The target is a DUF4352 domain-containing protein from Pseudomonadota, possibly just one domain of it: MTETGSAEGQVVEAVRSGDILTLKVRFKPIVPGKTEMVYSQITQNDYEDSFYVIAGNKKHLLLKDSNDKPLTNPKLVLKTSKDAPIAGAWQGKFPAPPKDITEVSLTIPGVETFDAIKITDR

The starting binder is a nanobody, numbered sequentially along its chain: EVQLVESGGGQVETGGSLRLSCQASGSVSEIIRMAWFRQRPGKEREFVATILLRTDRLTYGSSVKGRFTISRDNAKSTVYLQMNSLKPEDTAVYYCYAGMPGDASWGQGTQVTVSS

The two are predicted to dock like this:
Amino acid sequence: MTETGSAEGQVVEAVRSGDILTLKVRFKPIVPGKTEMVYSQITQNDYEDSFYVIAGNKKHLLLKDSNDKPLTNPKLVLKTSKDAPIAGAWQGKFPAPPKDITEVSLTIPGVETFDAIKITDR
Amino acid sequence: EVQLVESGGGQVETGGSLRLSCQASGSVSEIIRMAWFRQRPGKEREFVATILLRTDRLTYGSSVKGRFTISRDNAKSTVYLQMNSLKPEDTAVYYCYAGMPGDASWGQGTQVTVSS
């Protein structure tokens, strides 16, 4: 659930391929007619403290591109509507955990932590 | 399918307390979350409190934090909202919500009226 309760996130993809774990979340509306700014930018503090995966006893931060930009949505705005099944989507890429780790948790700012996410290997 | 029945609404003086109950029936094993929302006169429905049933993780709306407490009965599919230090702005219809994978249920609501 988001901080304001306008939408609920569902992890729809958790795929490990090579050295990369890709997570995708879709947000289902709870209360229609809302606009929620979950985050408007990613500061250095946000990157370090608010975007991570827990795999076993290890914390993994978002991967970055060659321009030092985190591999995720640079902002997240959700718009709930009576007629739309999806309020928004999020994705992020993380270092792949060791193969013996089959579940992770995901934390992103302004959203309740997703626990017990099962990894699919490809 | 899940059905929700709220109870415990009523009229109370400012500074008073009420306890709301929400009993779930039907496919209750599919419920992953229970929550309370409210709709104040002339306002849109807003979040009040939620409990994630697997972990008992609690989250509160900023206007009620410190005054309201969500809880559940371990033996029953019932959640409670303890409302303390009530204010006139807490006057609303309170709705129970149940979240399931790919689905959701709402109760019909219970009126809470806080008099000055």
């Amino acid at each position: 659930m988001t901080e304001t309760g306008s939408a609920e996130g569902q992890v729809v993809e958790a795929v490990r391929s090579g050295d990369i774990l890709t997570l995708k979340v879709r947000f289902k509306p709870i209360v229609p007619g809302k606009t929620e700014m979950v985050y408007s930018q990613i500061t250095q503090n946000d990157y370090e403290d608010s975007f991570y995966v827990i795999a076993g006893n290890k914390k993994h931060l978002l991967l970055k591109d060659s321009n030092d930009k985190p591999l995720t949505n640079p902002k997240l705005v959700l718009k709930t509507s009576k007629d739309a099944p999806i309020a928004g989507a999020w994705q992020g890429k993380f270092p792949a955990p060791p193969k013996d780790i089959t579940e992770v948790s995901l934390t992103i700012p302004g959203v309740e932590t997703f626990d017990a996410i099962k990894i699919t290997d490809r | 399918e899940v059905q929700l029945v709220e109870s415990g609404g009523g009229q109370v003086e400012t500074g008073g307390s009420l306890r709301l109950s929400c009993q779930a029936s039907g496919s209750v094993s599919e419920i992953i979350r229970m929550a309370w929302f409210r709709q104040r006169p002339g306002k849109e429905r807003e979040f009040v409190a939620t409990i994630l049933l697997r972990t008992d993780r609690l989250t509160y709306g900023s206007s009620v934090k410190g005054r309201f407490t969500i809880s559940r009965d371990n033996a029953k599919s019932t959640v409670y909202l303890q409302m303390n230090s009530l204010k006139p702005e807490d006057t609303a219809v309170y709705y129970c919500y149940a979240g399931m994978p790919g689905d959701a249920s709402w109760g019909q609501g219970t009126q809470v009226t806080v008099s000055s």

The site combines the target's strand residues E8, Q10, K28, G33 and K34 with its loop residues M1, E3, T4, G5, I30, V31 and E112 through D115. At the start, the binder's R33 packs on the target's M1 and forms salt bridges with E8 and E112, while its R54 pairs with D115. Binder residues F47 and T50 also touch M1, and F37, Y97 and W106 gather around the target's I30. The binder's E44 and R45 hold the target's K34.

All structures and binding effects described here are predictions, and none has been measured. Each variant is built on the baseline, the best design so far, and compared with it. Mutations are always in the binder.

Problem: What does Y97F do, removing a hydroxyl at the base of CDR3?

Solution: The variant ranks lower, so the baseline stays. Y97 packs on the target's I30, and with phenylalanine the binder has no reliable placement. The ring survives, which suggests that the hydroxyl matters, although the contacts do not show how.

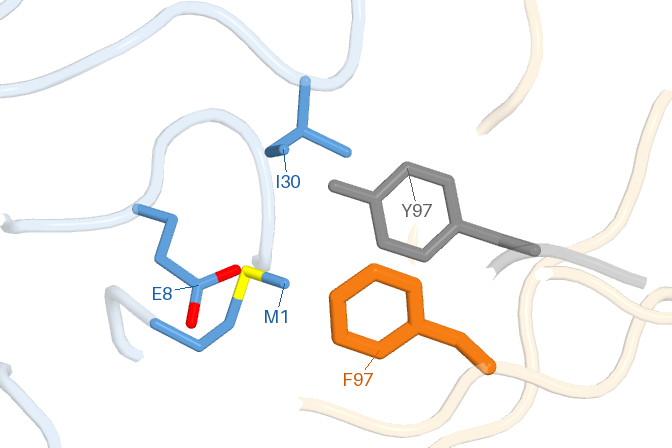
Y97F near the target's M1, E8 and I30, with the old side chain gray, the new one orange and target residues blue. In every panel, a dashed line is a polar contact in that particular model; the text goes by what most predictions agree on, which may be fewer bonds.

Problem: How does the binder fare with L52K in CDR2 and G102D in CDR3?

Solution: It ranks far higher and becomes the baseline. Like the leucine before it, K52 only grazes the target's E112, and it now brushes T113 too. Position 102 stays at the edge of the target's K28. Each new charge lies near an opposite one, so electrostatic attraction may help, but such faint contacts hardly explain the gain, and neither mutation can be credited alone.

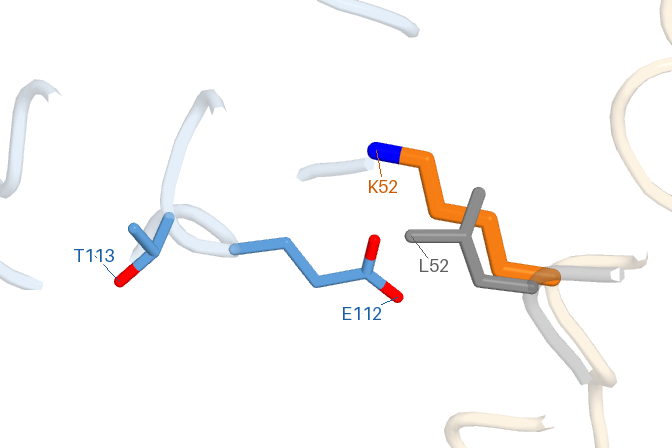
L52K beside the target's E112 and T113.

Problem: What follows from R33S in CDR1?

Solution: This variant is far inferior by the score. Arginine lies against the target's M1 and pairs its positive tip with E8 and E112. Serine has neither the reach nor the charge, which probably explains why no dependable complex is predicted.

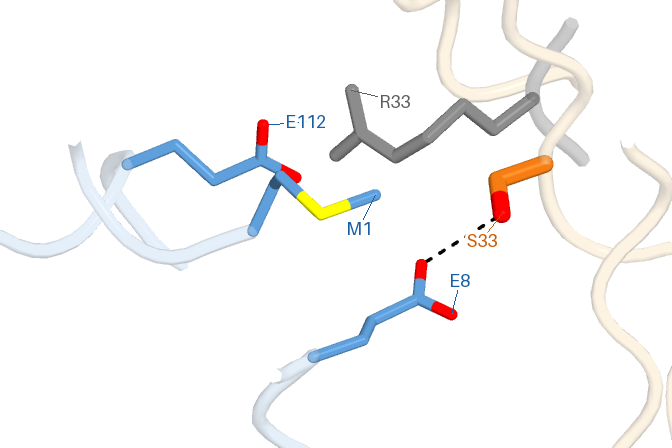
R33S with the target's M1, E8 and E112.

Problem: Suppose CDR2 takes L53I, R54A and D56G together. Where does it rank?

Solution: It ranks higher, and all three mutations are carried forward. Positions 53 and 56 have no lasting target contact before or after. R54, by now only skimming the target's D115 and A116, gives way to an alanine with no steady contact. These changes do not explain the gain, though the loop may settle more easily with a glycine.

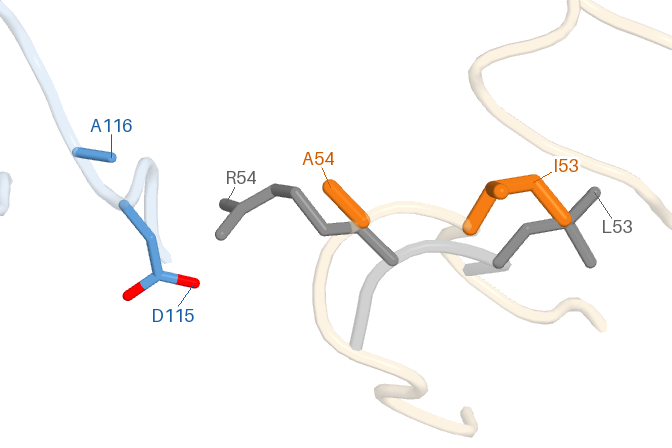
R54A and L53I near the target's D115 and A116.

Problem: What is the effect of R33L in CDR1 with K52A and T55I in CDR2?

Solution: The design falls far below the baseline and has no trustworthy pose. K52 has by this stage formed a salt bridge with the target's E112, so this variant strips that residue of both R33 and K52. The lost charges are a likelier cause than the change at T55, which only brushes the target's D115.

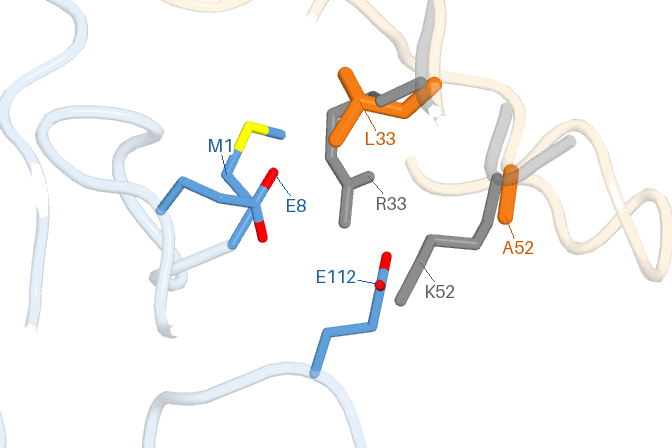
R33L and K52A, laid onto the earlier design's pose, with the target's M1, E8 and E112.

Problem: Does P101E in CDR3 change the ranking?

Solution: The two designs rank about level, and proline stays. Either residue hydrogen-bonds through the backbone to the target's Q10 and K28, which may be why the swap matters so little. A new hydrogen bond from the binder's T59 to the target's E112 brings no clear benefit.

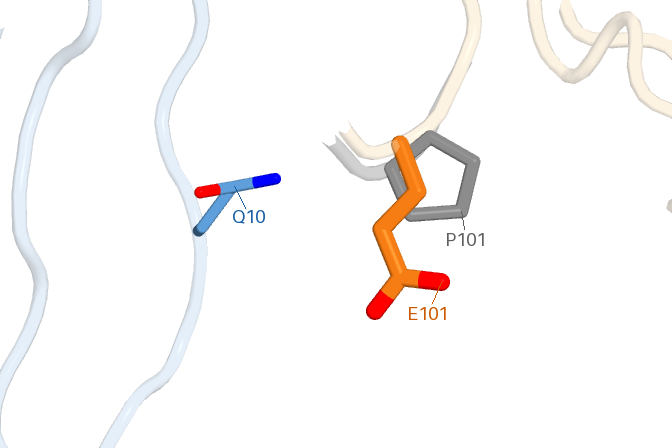
P101E beside the target's Q10.

Problem: What happens when R57Y in CDR2 accompanies Y97F?

Solution: The pair is inferior by the score. R57 packs on the target's E112 and forms a salt bridge with D115, whereas tyrosine only grazes E112. F97 still packs on the target's I30, and K52 gains contacts with the target's E112 and T113. Losing the charge plausibly hurts, but Y97F has already ranked lower alone, so the blame cannot be divided.

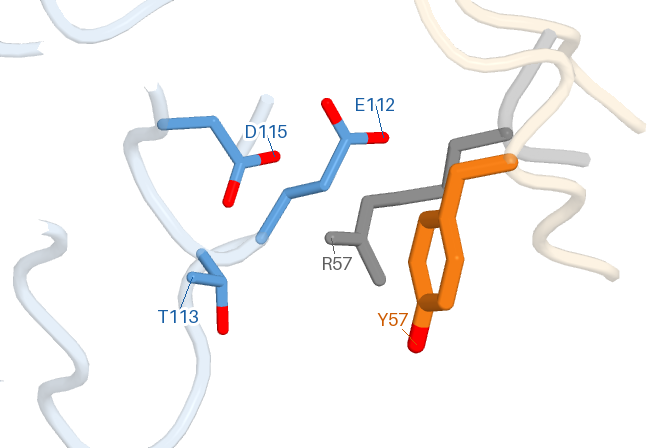
R57Y with the target's E112, T113 and D115.

Problem: How do R33N, Y97I and D102S work out across CDR1 and CDR3?

Solution: They rank far lower, and the binder cannot be placed with confidence. Asparagine cannot replace the salt bridges to the target's E8 and E112, isoleucine removes the ring that lay on I30, and serine removes a charge near K28. The change at 33 could be enough, judging by R33S.

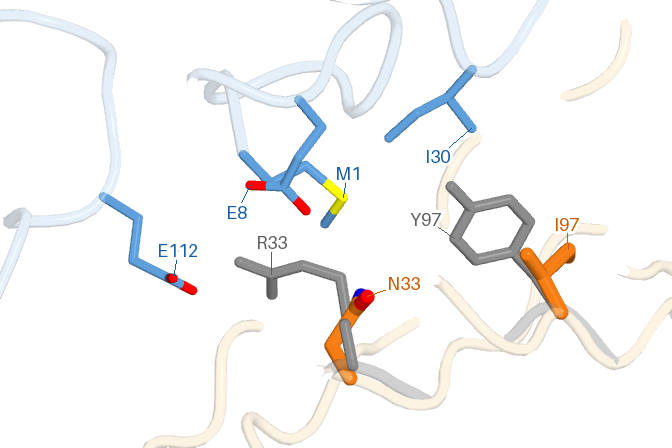
R33N and Y97I, laid onto the earlier design's pose, with the target's M1, E8, I30 and E112.

Problem: What comes of combining R33Y, T55R and Y97F?

Solution: A large drop in rank follows, with no convincing pose. Tyrosine offers bulk near the target's M1 but no charge for E8 and E112, and the residue on I30 loses its hydroxyl. An arginine at 55, near the target's D115, does not rescue the combination.

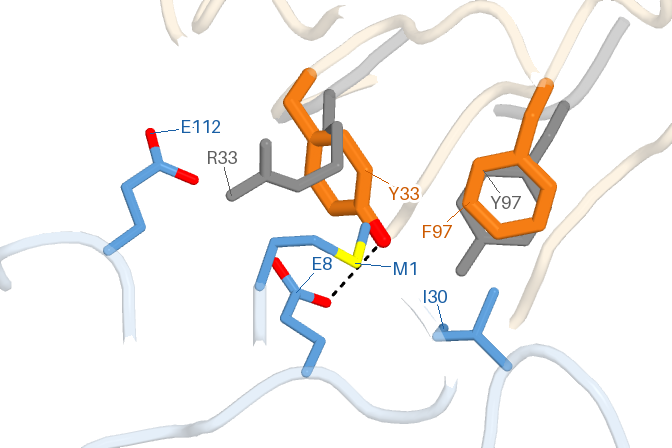
R33Y and Y97F among the target's M1, E8, I30 and E112.

Problem: Where do A54R, G56D and D102G, all returns to starting residues, leave the design?

Solution: They leave it far lower. R54 skims the target's D115 and A116, D56 makes no steady contact, and G102 brushes Q10 and K28. The clearer losses are elsewhere: R57 gives up its salt bridge with the target's D115, and P101 its backbone bond to Q10. These positions may therefore act by arranging their neighbours, though their separate effects are unknown.

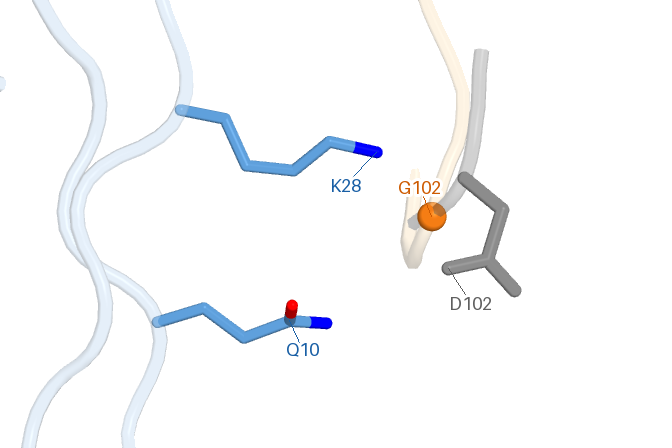
D102G near the target's Q10 and K28.

Problem: How does a variant carrying R33T, T55N and P101D compare?

Solution: By the score it is far inferior, and its placement is uncertain. Threonine is too short and neutral to pair with the target's E8 and E112. Since position 101 has already accepted an acid and T55 hardly touches the target, R33T is the main suspect.

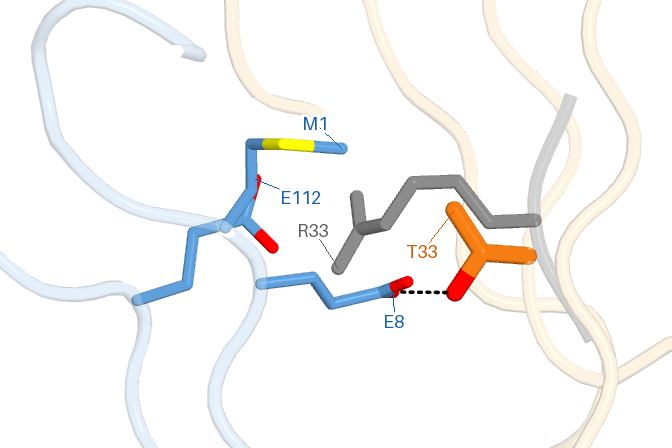
R33T with the target's M1, E8 and E112.

Problem: What about R33N with T59I in CDR2 and P101I in CDR3?

Solution: This combination ranks far lower, with no reliable complex. Beyond the loss of arginine, T59I removes a hydroxyl at the fringe of the target's E112, and P101I changes the residue whose backbone bonds to Q10 and K28. The variant cannot separate these effects.

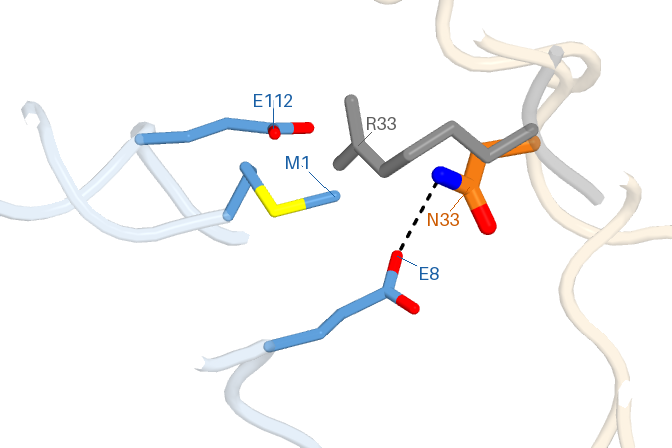
R33N near the target's M1, E8 and E112.

Problem: And what does R33N do alone?

Solution: It too ranks far lower and yields no dependable pose. This mutation is thus sufficient for a drop like those of both combinations containing it. A neutral amide apparently cannot stand in for a long cation between the target's E8 and E112.

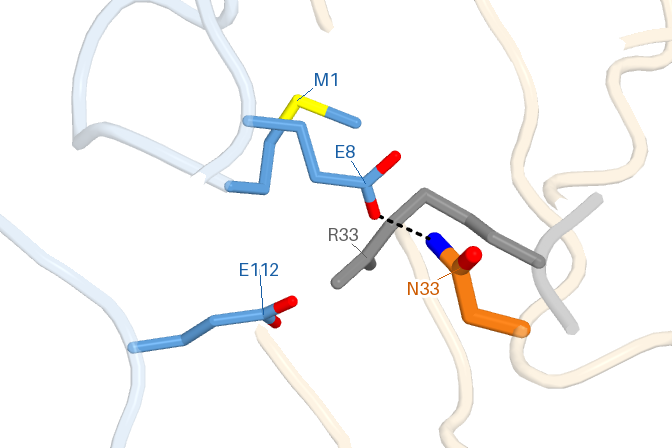
The single mutation R33N with the target's M1, E8 and E112.

Problem: What results from T55V, which trades a CDR2 hydroxyl for a methyl group?

Solution: The variant is superior by the score and becomes the baseline. Threonine only brushes the target's D115, while valine packs against it. K52 now packs on the target's E112 and forms a salt bridge with D115, and R57 gains one with E112. Valine has nearly the same shape as threonine, so its benefit may lie in seating the loop where these charges can pair.

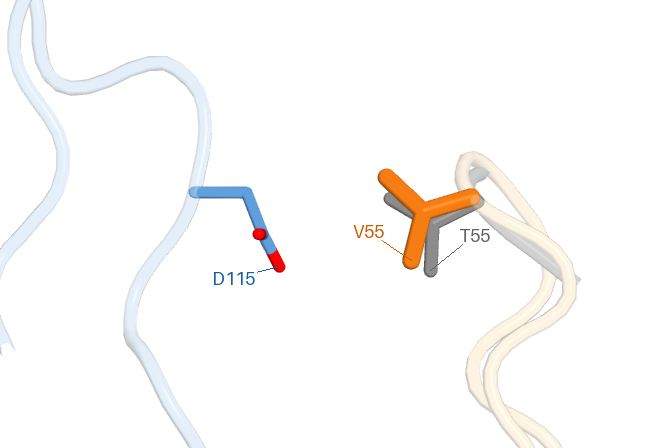
T55V beside the target's D115.

Problem: How does Y97G, removing that side chain entirely, affect the design?

Solution: The design ranks far lower. Glycine loses the contact with the target's I30. The binder's T50 also leaves M1, its W106 leaves V31, and its R57 loses the salt bridge with E112, while T59 gains a hydrogen bond to that glutamate. The tyrosine seems to steady the wider interface.

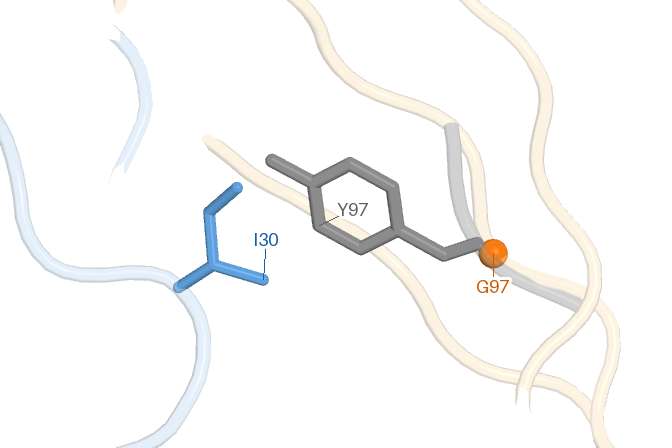
Y97G next to the target's I30.

Problem: What is the outcome of Y97D with D102S, both in CDR3?

Solution: The result is far inferior by the score, without a credible pose. Aspartate puts a charge where a ring covered the target's hydrophobic I30, probably a costly exchange. Removing the acid near the target's K28 may add to the loss.

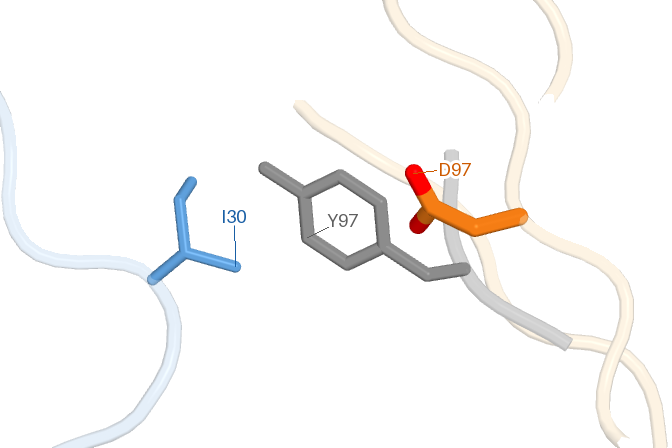
Y97D next to the target's I30.

Problem: How do K52I, R57W and P101R perform together?

Solution: They place the variant far below the baseline, with no secure pose. K52 and R57 both pack on the target's E112, hydrogen-bond to the T113 backbone and pair with D115. Hydrophobic replacements cannot make those salt bridges. P101R also brings a positive charge near the target's K28, so several causes are possible.

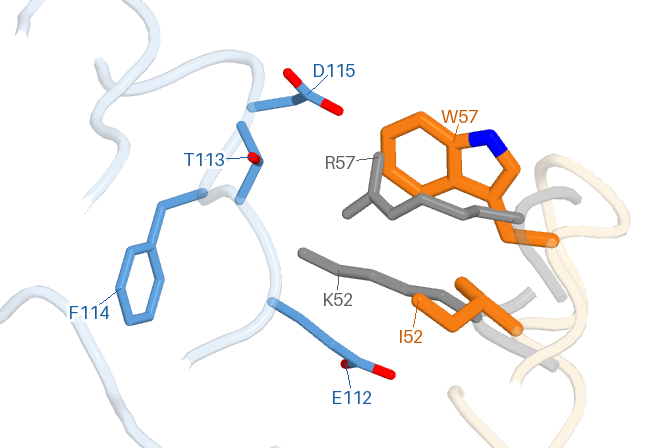
R57W and K52I along the target's E112, T113, F114 and D115.

Problem: What does T50I do at the start of CDR2?

Solution: It ranks far lower, and the pose becomes unreliable. T50 packs on the target's M1, a seemingly good partner for isoleucine. The larger side chain may crowd a spot shared with the binder's R33 and F47, or the hydroxyl may matter; the contacts do not decide.

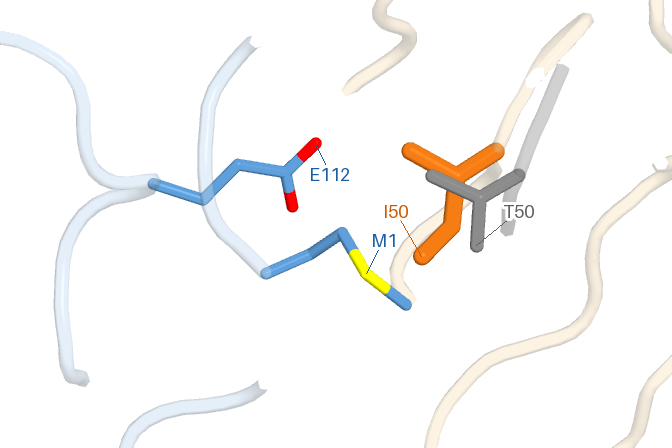
T50I near the target's M1 and E112.

Problem: Where does a variant with V55T, G56D and D102L stand?

Solution: It ranks lower, and the baseline holds. T55 still packs on the target's D115, D56 has no steady contact, and L102 grazes K28 as aspartate did. However, the K52 salt bridge with the target's D115 and the R57 salt bridge with E112 disappear, as does F37's packing on G5. Both bridges arrived with valine, which points to V55T without isolating it.

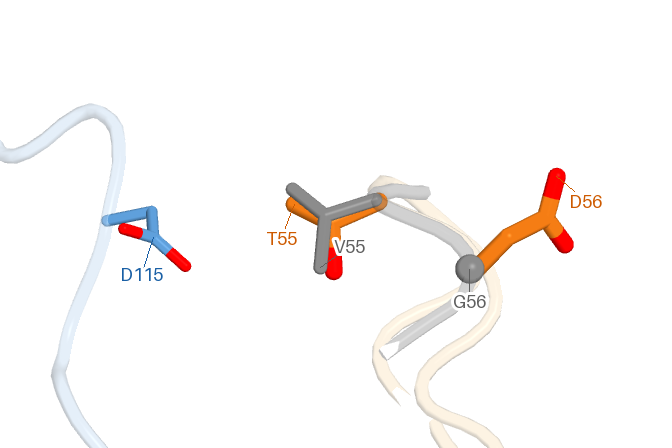
V55T and G56D near the target's D115.

The best design overall carries L52K, L53I, R54A, T55V, D56G and G102D. It ranks far higher than the start and has a confidently predicted interface: EVQLVESGGGQVETGGSLRLSCQASGSVSEIIRMAWFRQRPGKEREFVATIKIAVGRLTYGSSVKGRFTISRDNAKSTVYLQMNSLKPEDTAVYYCYAGMPDDASWGQGTQVTVSS

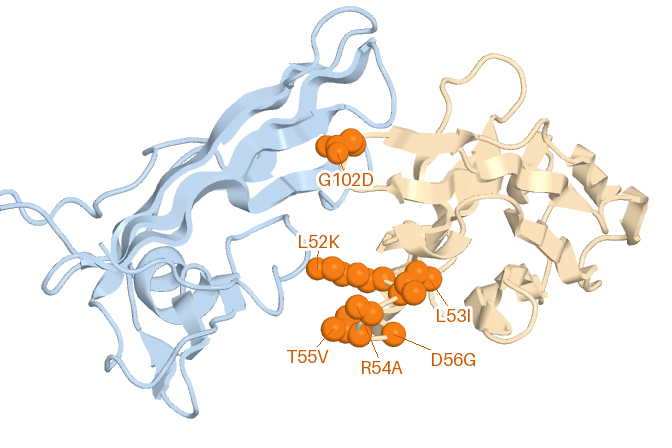
The final complex, with the target pale blue, the binder pale orange and side chains that differ from the start as orange spheres.

The predictions favor positive charge facing this target's acidic residues. The binder's R33 spans the target's E8 and E112 while packing on M1, and every variant replacing it ranks far lower. K52 and R57 serve the target's E112, T113 and D115, apparently helped by valine at 55. I53, A54 and G56 are favored as a group, and D102 is supported only in combination with other mutations.

For the target's I30, the predictions favor tyrosine at binder position 97, alongside F37 and W106. For M1, they favor threonine over isoleucine at 50. Binder residues F47, E44 and R45 also contribute contacts but are untested. M100 and P101 bond to the target's K28 through the backbone, and 101 tolerates glutamate. The changes predicted to be worth avoiding are neutralizing position 33, stripping the positive charges from 52 and 57, replacing Y97, and putting isoleucine at 50.